Designing a minibinder against a Pseudomonas glutathione S-transferase family protein

The site on this Pseudomonas glutathione S-transferase family protein mixes aromatic and aliphatic side chains with charges of both signs, spread over helices and loops. A binder must cover the nonpolar surface without burying charges that lack a partner. The one examined here has 66 residues in two helices, and all edits are made to it.

Target sequence: MSHKSIKLYRHPNSEQHHCIELMLSLLGLHTELVSVDLMRGGFPLPEFLAGNGSGQVPFIDDDGTVVADCNAILVYLAATYGDGQWLPSDHLVLARVLCWLSLTDEENDSKPVSARLLTESDAGYGAEDHFIRTLSLLKEMDMALTVNKYLVCGEPTIADVSAYTYLSHVPSAYISLFDYPLIREWLTTVSSLPRFVNVYCQQRFYEDHQWSVSG

Starting binder: PTPEERLRARQLLAAGEYLQRKDLEKIDILRIFGKISDDEAEALRARVRRAVERHAERMRAILRQP

Computed backbone of the complex, before any changes:
Amino acid sequence: MSHKSIKLYRHPNSEQHHCIELMLSLLGLHTELVSVDLMRGGFPLPEFLAGNGSGQVPFIDDDGTVVADCNAILVYLAATYGDGQWLPSDHLVLARVLCWLSLTDEENDSKPVSARLLTESDAGYGAEDHFIRTLSLLKEMDMALTVNKYLVCGEPTIADVSAYTYLSHVPSAYISLFDYPLIREWLTTVSSLPRFVNVYCQQRFYEDHQWSVSG
Amino acid sequence: PTPEERLRARQLLAAGEYLQRKDLEKIDILRIFGKISDDEAEALRARVRRAVERHAERMRAILRQP
Repeated sequence: MSHKSIKLYRHPNSEQHHCIELMLSLLGLHTELVSVDLMRGGFPLPEFLAGNGSGQVPFIDDDGTVVADCNAILVYLAATYGDGQWLPSDHLVLARVLCWLSLTDEENDSKPVSARLLTESDAGYGAEDHFIRTLSLLKEMDMALTVNKYLVCGEPTIADVSAYTYLSHVPSAYISLFDYPLIREWLTTVSSLPRFVNVYCQQRFYEDHQWSVSG
Repeated sequence: PTPEERLRARQLLAAGEYLQRKDLEKIDILRIFGKISDDEAEALRARVRRAVERHAERMRAILRQP
């Protein structure tokens, strides 16, 4: 049993750290949650600048090794603690994992606020564009799941962790999974993995995650 | 409007609410890391809320049609 504890810095009302909590649990690693909201005005930025130059959350501190960005953290954890699982070394499989991480990257989903508020801000706040991109993601997942049990291959990878988390955050009123039975089955498959945790659901996730469970 | 058009309007309402939540979080994080001032953060929040409300009003107008 692992006694490794990694500090995970996050905003308490944010959903972005859920993928890292899930990955840590799947790897059997203990998590020390650190709230940046409680550190306003006194946040110790100098020690994290080397690994967090953009000043973003979530980021981790693994015994002095600081890694920021959800995708970078997933790669680091899988490569360091995954024992050859979650991030396969086969070059084609690895490339496909990285493609999925790009598609499910929340930064691609949430453009900088200034970009949405430019002179074109009255164009529906980008809702239509976001809707179309999310539908495109669902179609890509549906196609992949006709061939594989998981998104990339017959075993789970960090692509599945990232995609599961992404879909967990999208409200059912926004996008229905009714027409995607393979995706619904995949959600059950991922949530049945050993050491799977639904930490967000124990607080607020149940109400916001209804379509991924019930629909 | 057709049932399909009504469904799309409801979906786009939800998309706007989702995007607002994510953007307000980004503004809070920018403030926490000192990238913007308190006054700048409040001005950005007000702009985000107004832009999303304009979008929502347009979607609700569709839903109110017989």

Every structure and outcome below is a computed prediction, and none has been checked by experiment.

1. E25D shortens a first-helix glutamate that hydrogen-bonds to target Ser14 and rests against it. The design is level with the start by the score, so the start remains the current lead. Asp25 only grazes target Asn13 and Ser14, suggesting that the lost hydrogen bond is worth little.

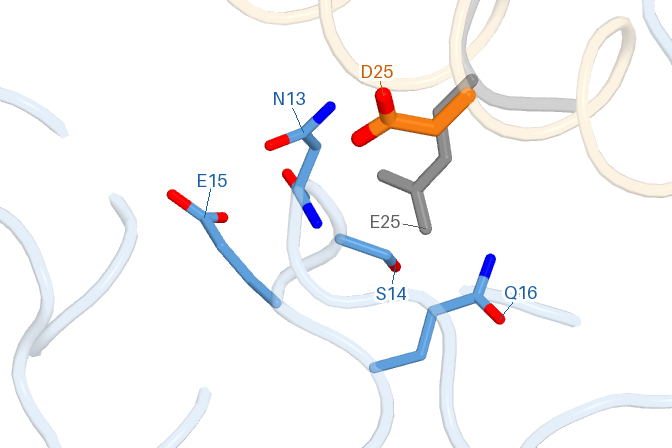
E25D beside target Asn13, Ser14 and Glu15, with the old side chain gray, the new one orange and target residues blue. Throughout, dashed lines are the polar contacts of just the one model drawn; only those that persist from model to model count as bonds in the text.

2. D28V replaces a first-helix aspartate hydrogen-bonded to target His11, and E42R reverses a second-helix charge with no steady target contact. By the score the pair is superior, and it becomes the current lead. Val28 lies against target His11 and Trp211, while Arg42 reaches target Gly215. A nonpolar group may suit those rings, but either edit could be responsible.

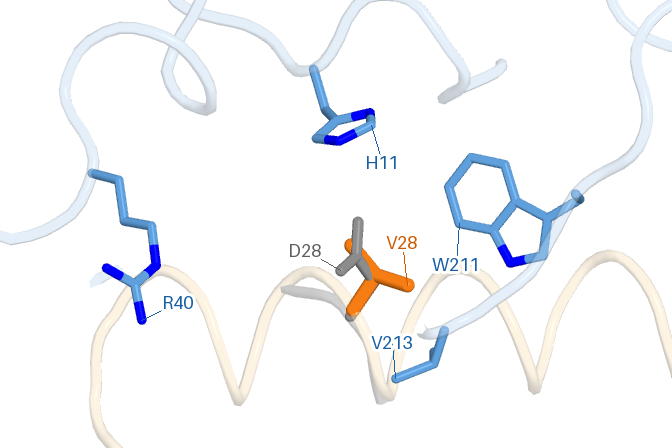
D28V with target His11, Arg40, Trp211 and Val213.

3. Q11M changes a first-helix glutamine touching target Phe131 and Tyr174. F33Y adds a hydroxyl to the ring that sits against target Phe43, Gly55, Gln56 and Val57. The result is inferior by the score and is set aside. Met11 trades target Tyr174 for Ser176, and Tyr33 hydrogen-bonds to the backbone of target Val57. Binder residues 28, 29 and 32 each lose a contact, so shifted packing may outweigh the new bond.

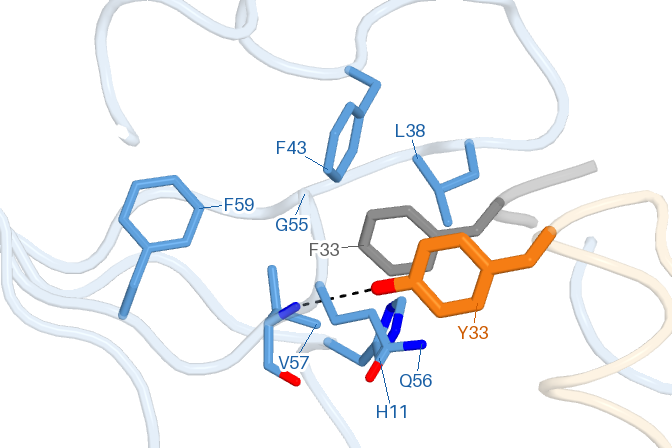
F33Y among target Leu38, Phe43, Gln56 and Val57.

4. L12F enlarges a first-helix leucine lying against target Ala127, Glu128 and Phe131, while R31K alters an arginine that just brushes target Val213. This design is far inferior by the score and is dropped. The model cannot place the binder with confidence. Crowding by the rigid ring is plausible, but there are no reliable contacts to show it.

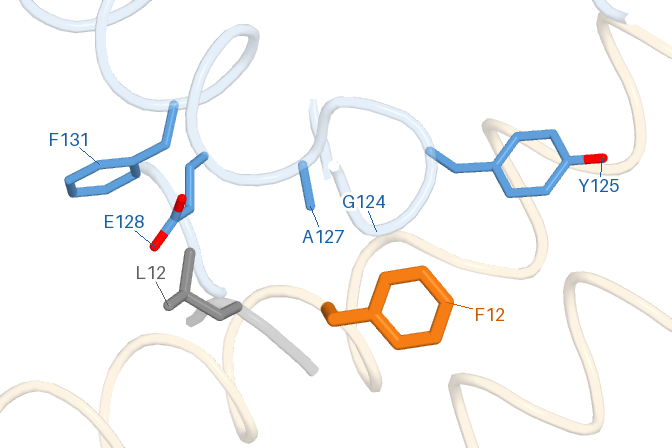
L12F near target Ala127, Glu128 and Phe131.

5. K26R changes a first-helix lysine that hydrogen-bonds to the backbone of target Ser110 and Lys111, touches Val113 and sits near the like charge of Arg116. The score is essentially unmoved, and Lys26 stays. Arg26 forms a salt bridge with target Glu107 and hydrogen bonds to Glu106 and Ser110, yet remains close to Arg116. One polar network seems to substitute for another.

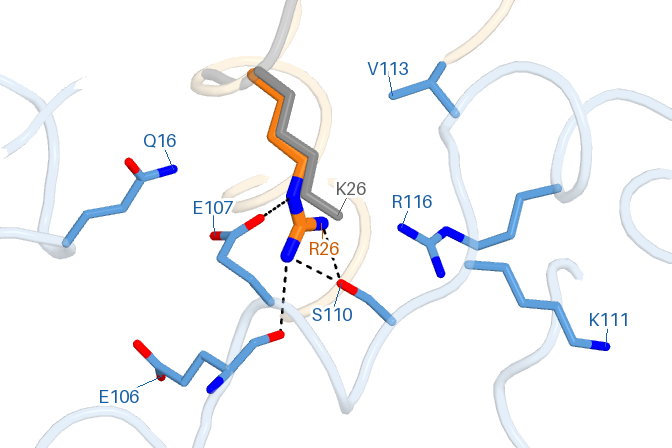
K26R with target Glu106, Glu107, Ser110, Val113 and Arg116.

6. E25V removes the charge from a glutamate that hydrogen-bonds to target Ser14 and the backbone of Glu15. Superior by the score, this design takes over as the current lead. Val25 nestles against target Asn13 and Ser14, and binder Tyr18 gains a hydrogen bond to target Glu15. Since aspartate made no difference here, the benefit probably comes from putting a compact, uncharged group beside an acidic target residue.

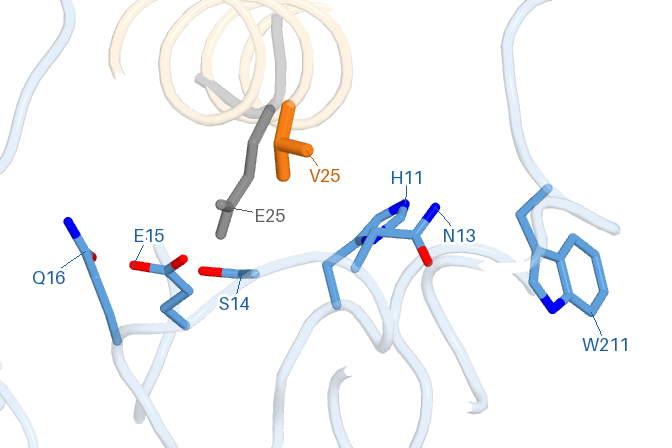
E25V next to target Asn13, Ser14 and Glu15.

7. L12M makes the leucine on target Ala127, Glu128 and Phe131 more flexible. Y18H shrinks a first-helix tyrosine that hydrogen-bonds to target Glu15 and contacts His130, His169 and Pro171. The combination is inferior by the score and is not kept. Met12 retains all three neighbours, whereas His18 keeps only target Pro171. The shorter reach at position 18 is the likelier cause, though it is not tested alone.

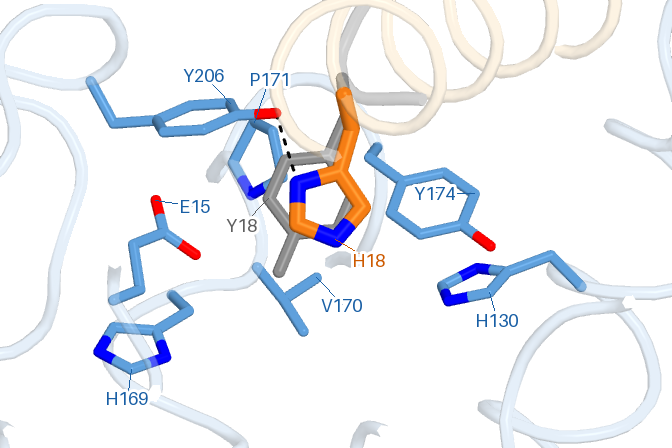
Y18H with target Glu15, His130, His169 and Pro171.

8. A15V enlarges a first-helix alanine touching target Ala127 and Tyr174, and L30Q makes polar a leucine that rests on target Ser110. The design proves superior by the score, and both edits enter the current lead. Val15 adds target His130 and Phe131 to its neighbours, while Gln30 has no lasting contact. Fuller occupation of an aromatic hollow is a likely reason, although L30Q may contribute.

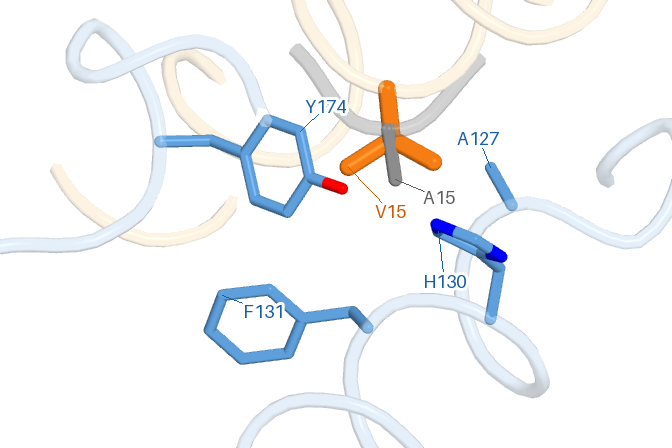
A15V amid target Ala127, His130, Phe131 and Tyr174.

9. A14Q lengthens a first-helix alanine against target Ala173 and Tyr174, and V48D puts a charge in place of a second-helix valine against target Leu117. By the score this is far inferior, so neither edit is retained. Both new residues keep the old neighbours. The cost may lie in pressing polar groups, especially a carboxylate, onto largely nonpolar surface that cannot replace their water.

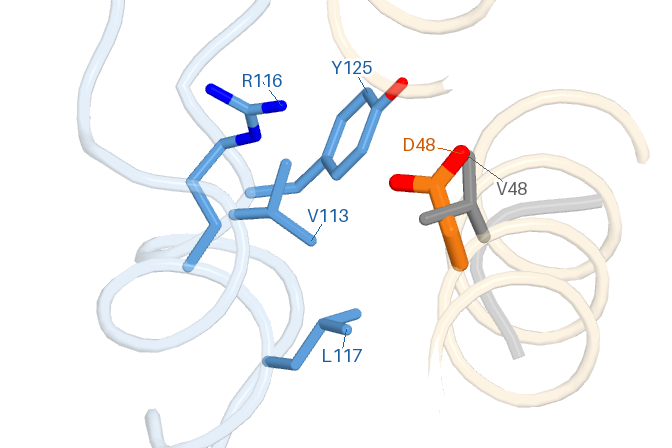
V48D near target Val113, Arg116, Leu117 and Tyr125.

10. V15I adds a carbon to the valine among target Ala127, His130, Phe131 and Tyr174. I29M removes the branch from a first-helix isoleucine on target His11 and Val57. The design comes out inferior by the score, and the current lead stands. Ile15 finds no new partner, and Met29 adds target Val36. Binder Leu12 loses target Phe131 and binder Tyr18 loses its bond to target Glu15, hinting that one or both edits displace the helix.

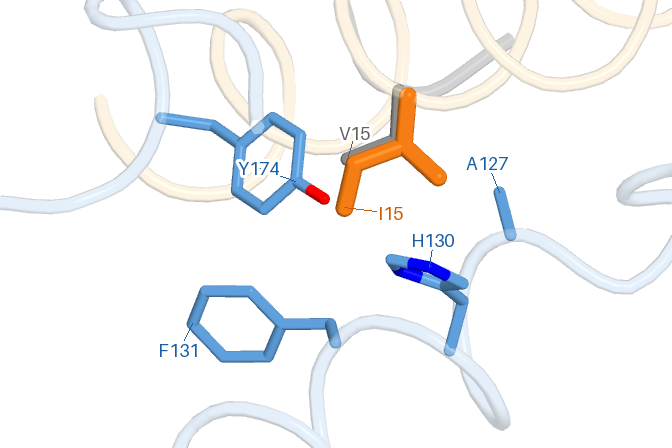
V15I with target Ala127, His130, Phe131 and Tyr174.

11. L19A trims a first-helix leucine touching target Tyr125 and His130, and R21H replaces an arginine in marginal contact with target Glu15 and Gln203. The score marks the pair as far inferior, and it is discarded. Ala19 reaches only target Tyr125, while His21 hydrogen-bonds to the backbone of target Asn13. A gap left by the leucine could explain the loss, but the two effects are not separated.

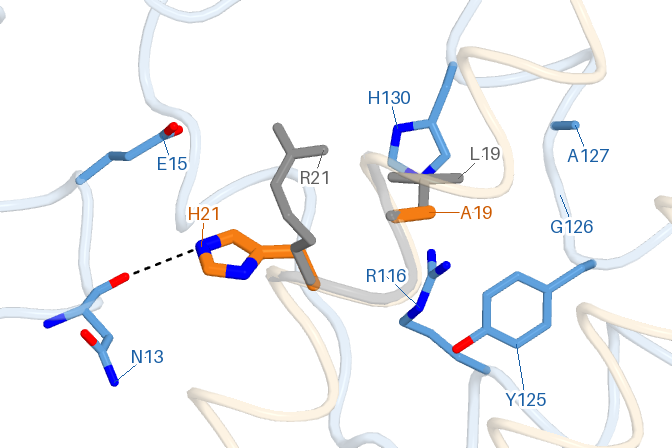
L19A and R21H with target Asn13, Glu15, Tyr125 and His130.

12. V15A undoes the enlargement among target Ala127, His130, Phe131 and Tyr174, and V52A trims a second-helix valine on target Tyr125. This design is inferior by the score, so both valines stay. Ala15 loses target His130 and Phe131, while Ala52 still touches Tyr125. Thinner packing is the probable cause, consistent with valine filling position 15 well.

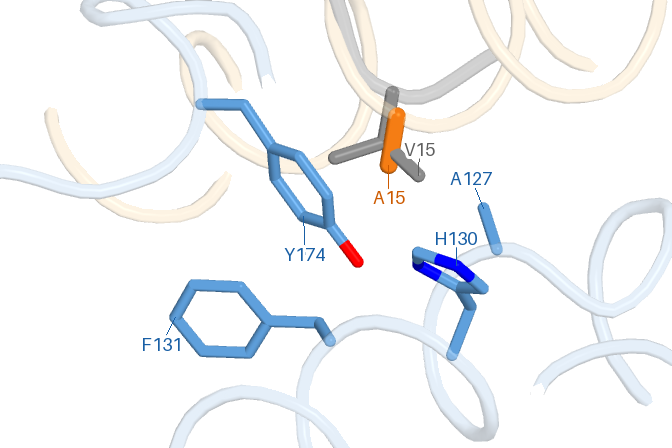
V15A beside target Ala127, His130, Phe131 and Tyr174.

13. F33M replaces the ring now set against target Phe48, Leu49, Gly55, Gln56 and Val57. The design roughly ties with the current lead by the score, and Phe33 is kept. Met33 holds on to target Leu49, Gly55 and Val57. This patch apparently accepts a sizeable nonpolar side chain without requiring an aromatic one.

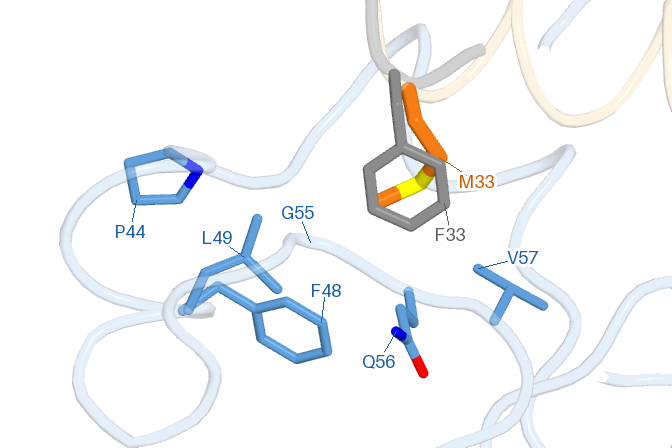
F33M with target Phe48, Leu49, Gly55, Gln56 and Val57.

14. D23N neutralizes a first-helix aspartate that forms a salt bridge with target Arg116, hydrogen-bonds to Tyr125 and touches Val113. The single edit is far inferior by the score and is rejected. Asn23 preserves the hydrogen bond and the Val113 contact but loses the salt bridge. Because the two side chains are nearly the same size, the charge appears to be what matters.

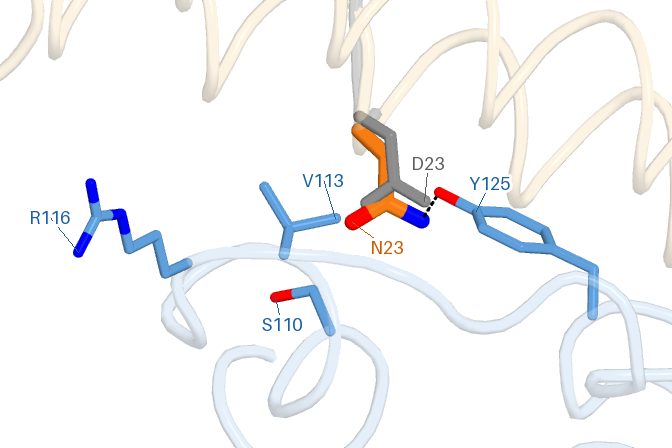
D23N with target Ser110, Val113, Arg116 and Tyr125.

15. L19D and I29E put acids in place of the leucine on target Tyr125 and His130 and the isoleucine on target His11 and Val57. Far inferior by the score, the design goes no further. No dependable binding arrangement is predicted. Burying charge at two packing positions is a likely explanation, though their shares are unknown.

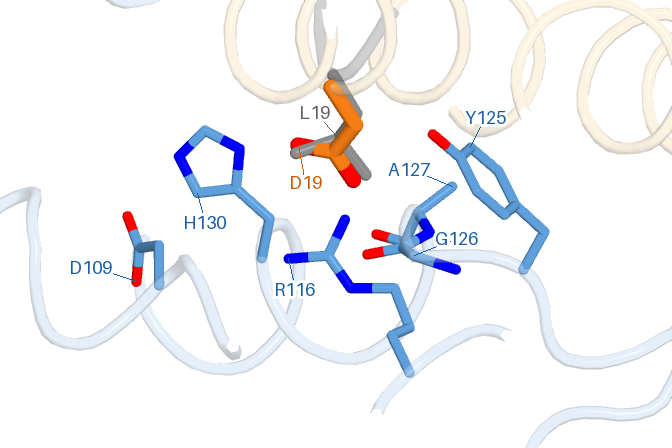
L19D near target Asp109, Arg116, Tyr125 and His130.

16. I29M again replaces the isoleucine on target His11 and Val57, this time with V52S at the valine on target Tyr125. The outcome is far inferior by the score, leaving the current lead unchanged. Both residues keep their neighbours, so their contacts explain little. Binder Tyr18 and Lys35 lose hydrogen bonds to target Glu15 and Ser54, and serine may cover the Tyr125 ring poorly.

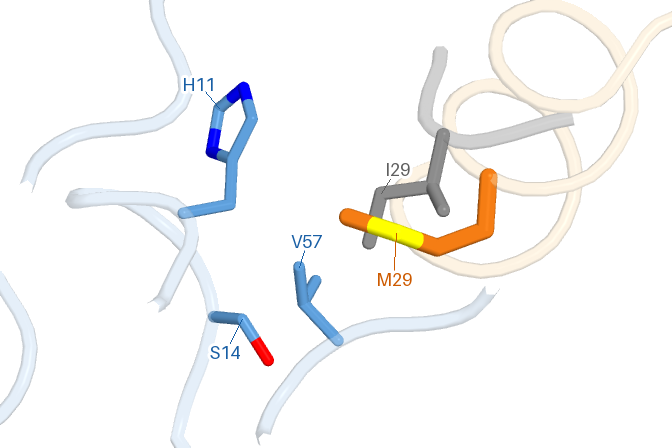
I29M with target His11, Ser14 and Val57.

The best design overall is design 8, carrying A15V, E25V, D28V, L30Q and E42R. It is far superior to the start by the score, and its interface is predicted with confidence, although binder residues 28, 30 and 42 make no steady target contact in it.

Final binder: PTPEERLRARQLLAVGEYLQRKDLVKIVIQRIFGKISDDEARALRARVRRAVERHAERMRAILRQP

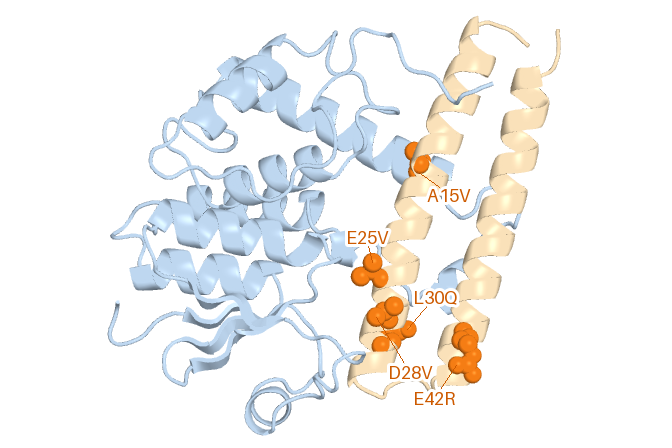
The final complex, with the target pale blue, the binder pale orange and side chains that differ from the start as orange spheres.

The predictions favor a binder whose first helix carries most of the interface. The clearest evidence comes from single edits: position 23 needs a negative charge facing target Arg116, and position 25 prefers a small nonpolar side chain to an acid beside target Asn13 and Ser14. Position 26 accepts lysine or arginine, and position 33 accepts phenylalanine or methionine against target Leu49 and Val57.

Paired edits give less certain guidance. They favor binder Leu12, Val15 and Leu19 across the target's Tyr125, Ala127, His130 and Phe131 surface, with a small residue at position 14 and Tyr18 reaching target Glu15. They also favor binder Ile29 on target Val57, and second-helix Val48 and Val52 on target Leu117 and Tyr125. The changes to avoid, on these predictions, are neutralizing binder Asp23, placing charged or polar groups at the nonpolar packing positions, and shrinking or enlarging side chains that already fit.